The target was phosphopantetheine adenylyltransferase from Ichthyocystis, an enzyme of coenzyme A biosynthesis. Its site consisted of a β-strand and the helices and loops around it.

Target sequence: MDINPNGSGTTPRNRAVYPGTFDPFTCGHEDMVKRGLQLFAHITIAVATQSTAKKNLFTIHERVDMVRKVAGKYPNVDVVEFDGLLVDFMKQSGFNVALRGLRITSDFEYESQMTHINKLLHGSHETLFLIPSEGNQFTSSTAVREISAMGGDIAQFVDPYVADKLKQKMNIRKGK

Starting minibinder, 71 residues: EDEDEDEDEDEDADGPLSVLVDFAAGTALIFSQRSGLEVEVTLAELIAMIRAAENSASFRRRFRRLVRERR

Predicted starting complex, target first:
Amino acid sequence: MDINPNGSGTTPRNRAVYPGTFDPFTCGHEDMVKRGLQLFAHITIAVATQSTAKKNLFTIHERVDMVRKVAGKYPNVDVVEFDGLLVDFMKQSGFNVALRGLRITSDFEYESQMTHINKLLHGSHETLFLIPSEGNQFTSSTAVREISAMGGDIAQFVDPYVADKLKQKMNIRKGK
Amino acid sequence: EDEDEDEDEDEDADGPLSVLVDFAAGTALIFSQRSGLEVEVTLAELIAMIRAAENSASFRRRFRRLVRERR
Repeated sequence: MDINPNGSGTTPRNRAVYPGTFDPFTCGHEDMVKRGLQLFAHITIAVATQSTAKKNLFTIHERVDMVRKVAGKYPNVDVVEFDGLLVDFMKQSGFNVALRGLRITSDFEYESQMTHINKLLHGSHETLFLIPSEGNQFTSSTAVREISAMGGDIAQFVDPYVADKLKQKMNIRKGK
Repeated sequence: EDEDEDEDEDEDADGPLSVLVDFAAGTALIFSQRSGLEVEVTLAELIAMIRAAENSASFRRRFRRLVRERR
């Protein structure tokens, strides 16, 4: 296979989709976009309208707004929302590659990730996993939401724009 | 001491590794954009490598070993 990333002078794979709930978009998600742009000419960040889990902290419009504000600094990135199954969205939109993170961790977390990979074996599309450098871990949206709800400092985990949106959201909840 | 050979010992010389999985073929390509090194493995081999790795550094060492062995 000729993997010749963007910037090396050959034609790499044209584009990939980066799917997620992004509730909210974090510096870890932003790093995935940056790394993806080293491999693809174009990244589409696809924000799921509905989580497979429970209630989202932010509405779909709020999540898309934050992603666009932060990711707008990168060329060749667009942001869309999608409903339903990722595989259906990929077929409809012509994506052949999905971008995901993969952490090399303890045996327990390893088994959880292998379960996810096994579930992906039914897909007809390729998945690109990015393995973080030692010492770098993607900060989860769940952790950011929990730290913010407890009044903790989240500045190191999110763009300042997202931090402001979190503070606003938590002030509304305090008013209840 | 051979660990003082800077070019060969730098664990980050490859930068972040990437894995492109082809589920239909049951294969995966492990590669580094920075170094240009790559190796194709079966999905079973990839799973075994991930399971055996204690951290990213050990995974990277296995990657380099396979590159030397298989080209």

Every structure and outcome here was computed, and none was measured in an experiment.

In the starting model, binder Leu17, Val19 and Val21 paired backbone to backbone with target Ile131, Phe129 and Thr127. The binder's second strand and two helices added side-chain contacts. Each round mutated the working design, the best so far, and was compared with it.

Round 1 tried Gln33Glu, which was predicted to be tolerated, ranking about the same. The binder's loop glutamine had rested against target Gln38 and Leu39. The variant could not be placed with confidence, so its contacts were unknown, and the starting design was retained.

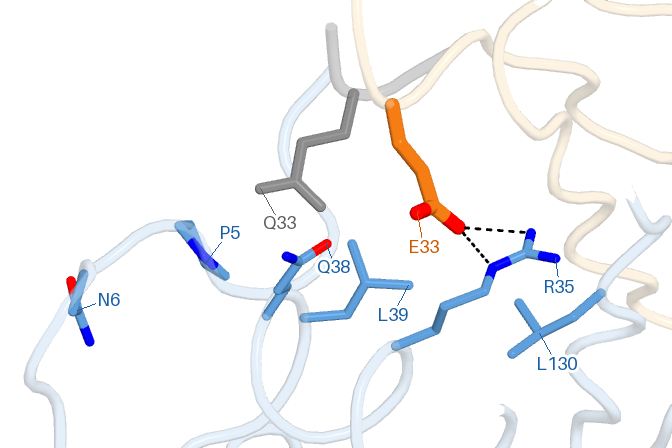
Gln33Glu near target Arg35, Gln38 and Leu39, with the old side chain gray, the new one orange and target residues blue. Here and below, any dashes link polar atoms that lie close in one sampled model; the description keeps to bonds found in a majority of the models.

In round 2, Glu38Ser ranked better and entered the working design. On the binder's third strand, glutamate had only grazed target Met1, and serine made no lasting contact. A salt bridge appeared elsewhere, between binder Arg60 and target Glu134, so the benefit may have been indirect.

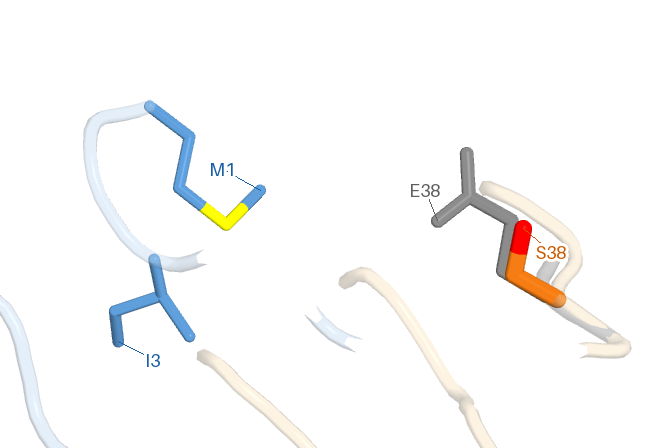
Glu38Ser with target Met1 and Ile3.

Leu20Lys, in round 3, ranked far worse and was discarded. This leucine on the binder's first strand had lain against target Met1, Ile3, Glu126 and Leu128, whereas the variant had no reliable placement. A charge probably suited this largely nonpolar patch poorly, despite the nearby glutamate.

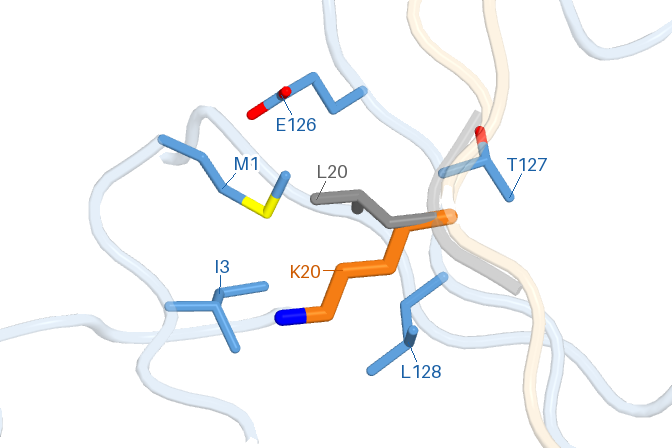
Leu20Lys laid onto the earlier pose, beside target Ile3, Glu126 and Leu128.

Round 4 combined Val21Ile/Phe31Asp/Gln33Tyr/Phe59Pro, a set predicted to be severely damaging and not kept. Binder Phe31 had contacted target Pro5, Leu39 and Leu128, and binder Phe59 had covered target Ile104 and Ile131. No dependable complex emerged. Losing both rings and putting proline in a helix were plausible causes, but no single mutation could be blamed.

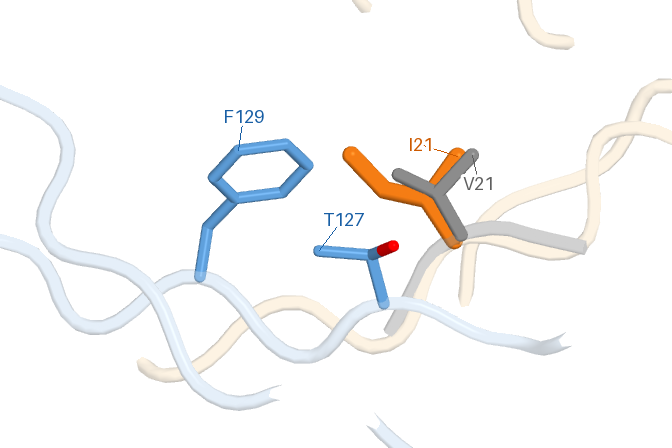
Val21Ile superimposed on the earlier pose, with target Thr127 and Phe129.

Round 5 brought Asn55Gln, which underperformed badly in silico and was dropped. The binder's loop asparagine had only brushed target Ile104, yet the variant's position became uncertain. So slight a contact did not explain the loss.

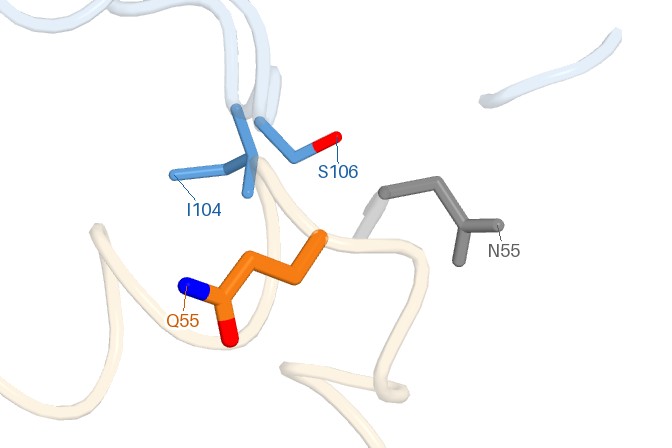
Asn55Gln overlaid on the earlier pose, near target Ile104 and Ser106.

Round 6 repeated Gln33Glu, now alongside binder Ser38, and it ranked worse. Glutamine's hydrogen bond to the backbone of target Gln38 gave way to a salt bridge with target Arg35, while binder Phe31 reached target Met1. Glutamate cannot donate a hydrogen bond as glutamine does, and the new contacts apparently did not compensate. Glutamine stayed.

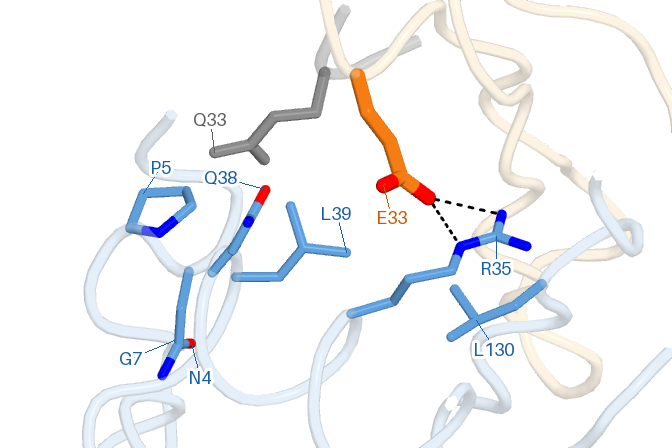
Gln33Glu among target Pro5, Arg35, Gln38 and Leu39.

Asn55Leu, in round 7, ranked far worse and was rejected. Leucine might have suited the neighboring target Ile104, but the modelled complex was unreliable. With both a polar and a nonpolar replacement faring poorly, asparagine may have supported the shape of the binder's loop.

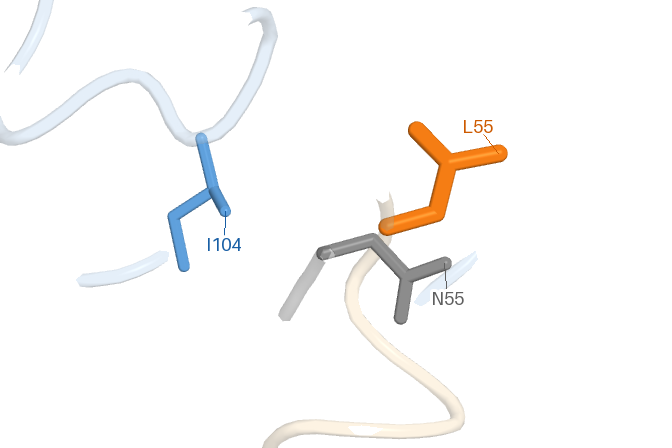
Asn55Leu beside target Ile104.

In round 8, Glu54Arg outperformed the working design in silico and was adopted. Both side chains merely skimmed target Ile104, Thr105 and Ser106 from a binder loop. Binder Phe23 gained contact with target Ile117, while binder Arg60 lost its salt bridge to target Glu134. These changes gave no clear reason for the gain from reversing the charge.

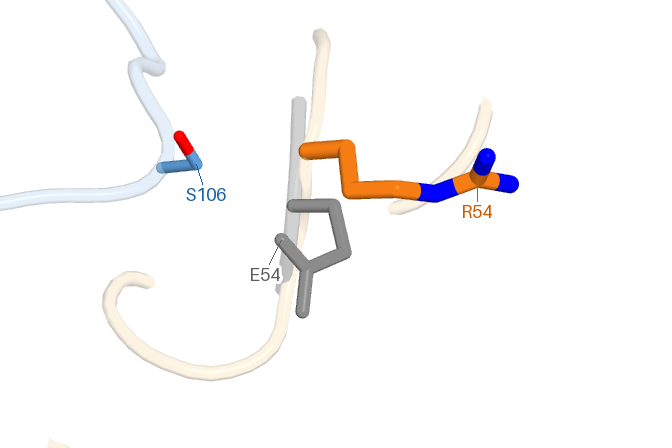
Glu54Arg beside target Ser106.

Round 9 tested Phe31Leu, which was predicted to be highly damaging. From the binder's second strand, the ring had spanned target Ile3, Leu39 and Leu128, and without it no convincing arrangement was found. Leucine, though also hydrophobic, probably filled this space less well. Phenylalanine remained.

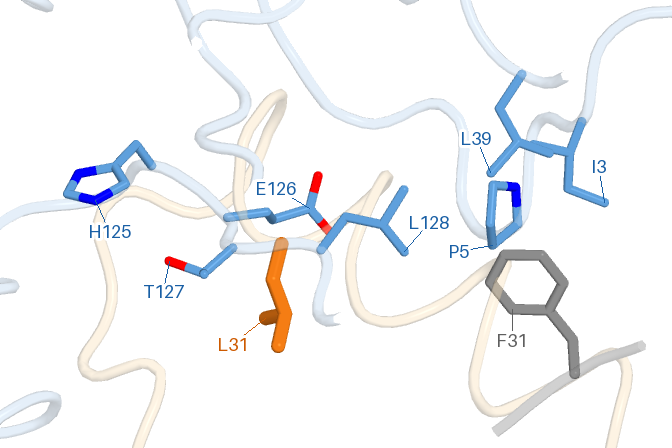
Phe31Leu laid onto the earlier pose, with target Ile3, Leu39 and Leu128.

Arg51Ala ranked far worse in round 10 and was set aside. This arginine on the binder's first helix had leaned on target Tyr110 and formed a salt bridge with target Glu111. Alanine has neither the reach nor the charge, which may explain why the variant could not be confidently positioned.

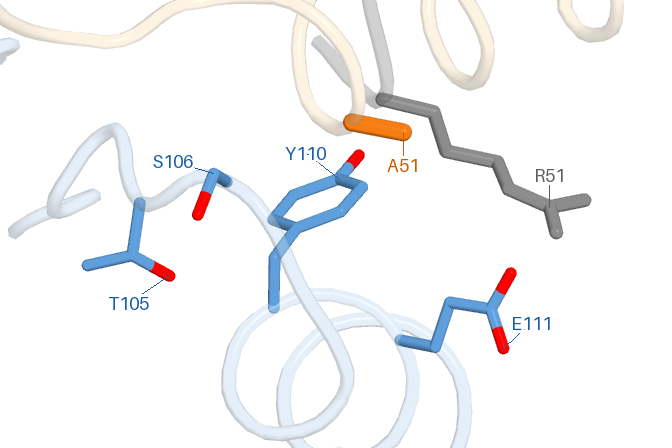
Arg51Ala superimposed on the earlier pose, near target Tyr110 and Glu111.

Round 11 introduced Ala25Arg/Gln33Pro/Thr42Pro/Asn55Ser, which underperformed in silico and was not kept. Binder positions 25 and 42 had no steady target contact before or after, and binder Ser55 only grazed target Ile104. Binder Pro33 still touched target Leu39 but lacked the hydrogen bond to target Gln38. Binder Ile50 gained contact with target Leu102, and binder Arg51 lost its bridge to target Glu111. The individual effects could not be separated.

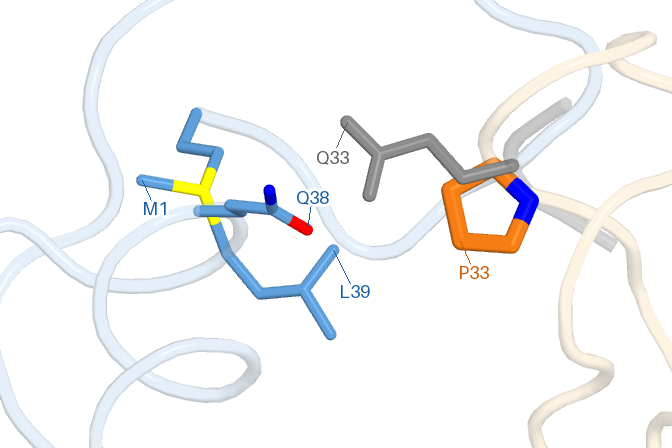
Gln33Pro with target Met1, Gln38 and Leu39.

In round 12, Ser18Asn was predicted to be advantageous and was carried forward. Serine on the binder's first strand had made only glancing contacts. Asparagine hydrogen-bonded to target Arg35 and settled against target Leu130, so its extra reach probably helped. Binder Ile47 also gained contact with target Met114. The bridge from binder Arg51 to target Glu111 disappeared here too, suggesting that this particular pairing was dispensable.

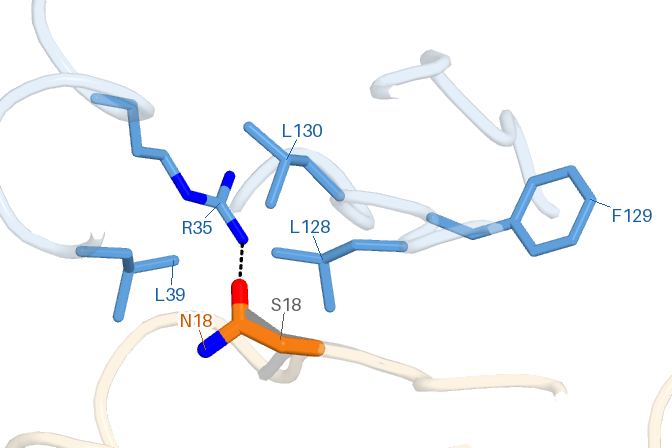
Ser18Asn among target Arg35, Leu39 and Leu130.

Asp22Asn ranked better in round 13 and joined the working design. Aspartate on the binder's first strand had held a negative charge close to target Glu126. Asparagine, similar in size but neutral, kept the contact and probably relieved the repulsion. The backbone of binder Ala57 also gained a hydrogen bond to target Glu134.

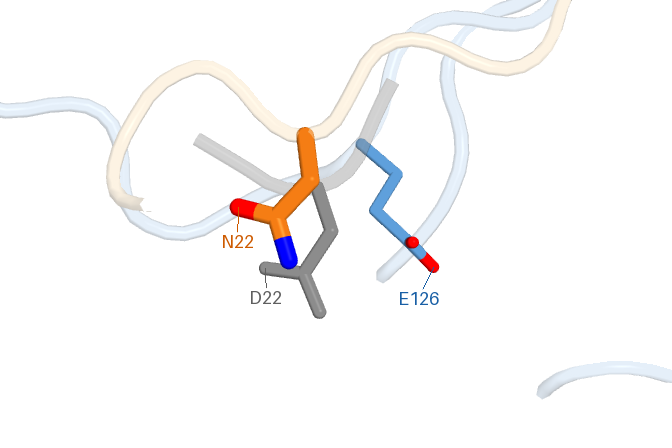
Asp22Asn beside target Glu126.

Round 14 tried Leu20His, which ranked far worse and was discarded. Histidine still lay against target Glu126 and Leu128 and added a hydrogen bond to the glutamate. Binder Arg60 gained one to the backbone of target Pro132, but binder Asn22 lost contact with target Glu126. Together with the lysine result, this suggested that hydrophobic fit mattered more here than polar bonding.

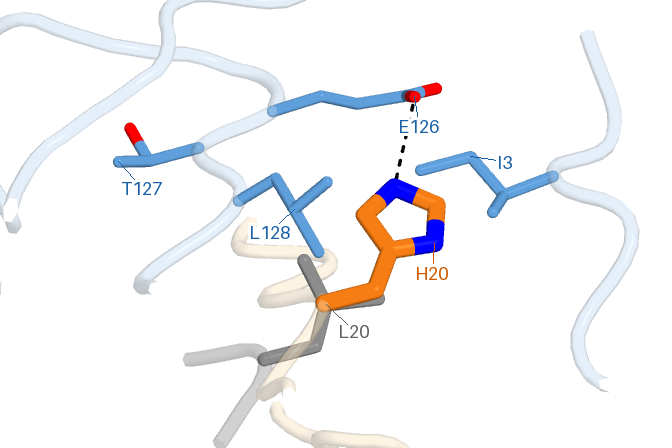
Leu20His with target Ile3, Glu126 and Leu128.

Round 15 combined Leu17Met/Phe23Tyr/Ala25Arg/Gln33Leu, which outperformed the working design in silico and replaced it. Binder Met17 preserved the backbone hydrogen bonds and added packing against target Ile131. Binder Tyr23 rested on target Thr115 and Lys119, whereas phenylalanine had made only faint contacts. Binder Arg25 found no steady partner, and binder Leu33 kept target Leu39 but gave up the bond to target Gln38. Better packing may have helped, though no mutation could be credited alone.

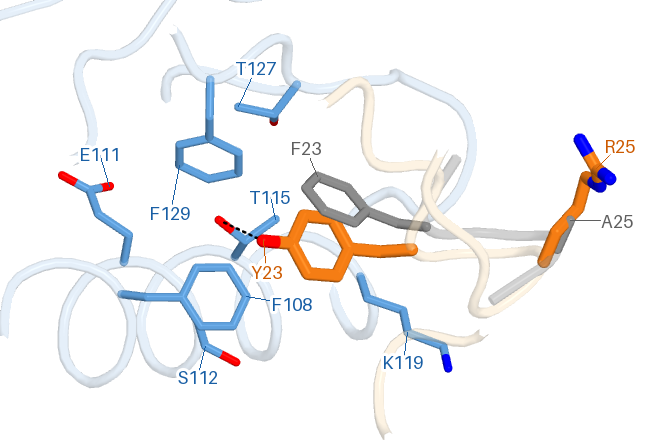
Phe23Tyr and Ala25Arg with target Phe108, Thr115, Lys119 and Phe129.

In round 16, Phe31Trp ranked worse and was not adopted. Tryptophan kept target Leu128 but exchanged target Ile3 and Leu39 for Pro5. Binder Leu33 also lost target Leu39, and binder Ser56 lost its bond to target Pro132. Despite new contacts from binder Asn18 and Arg60, the larger ring seemed to disturb the fit.

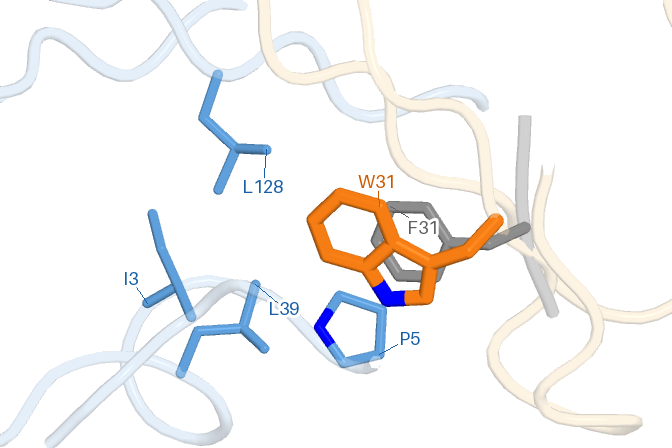
Phe31Trp among target Ile3, Pro5, Leu39 and Leu128.

The best design overall came from round 15 and carried Leu17Met/Ser18Asn/Asp22Asn/Phe23Tyr/Ala25Arg/Gln33Leu/Glu38Ser/Glu54Arg. It ranked far better than the start, and its interface was predicted with confidence.

Final sequence: EDEDEDEDEDEDADGPMNVLVNYARGTALIFSLRSGLSVEVTLAELIAMIRAARNSASFRRRFRRLVRERR

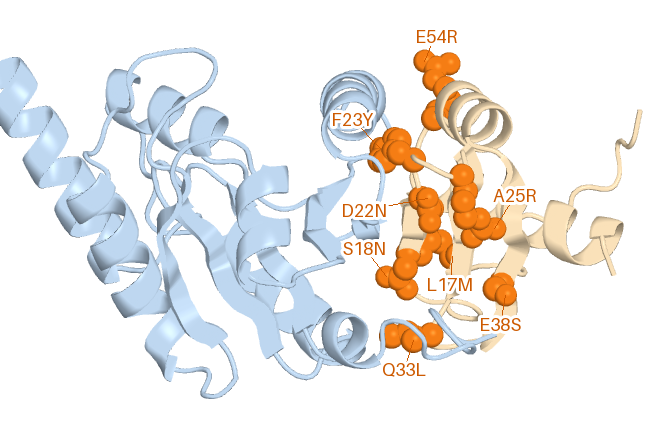
The final complex, with the target pale blue, the binder pale orange and side chains that differ from the start as orange spheres.

The predictions favored a binder whose backbone at positions 17, 19 and 21 paired with target Ile131, Phe129 and Thr127. Along that binder strand, they preferred asparagine at 18 to reach target Arg35, leucine at 20 against target Leu128, and a neutral amide at 22 beside target Glu126. Binder position 31 did best with phenylalanine over target Ile3, Leu39 and Leu128. Arginine was preferred at binder position 51, where it ended up paired with target Glu109.

Around this core, the final model placed binder Tyr23 on target Thr115 and Lys119, hydrophobic binder residues 46, 47 and 50 on target Phe108, and binder Phe59 on target Ile104 and Ile131, although none was tested alone. Binder Ser38, Arg54 and Asn55 were favored despite little direct contact. The binder changes to avoid, according to the predictions, were a polar or charged side chain at 20, an acid at 22 and perhaps 33, a smaller or bulkier residue at 31, truncation of Arg51 and replacement of Asn55.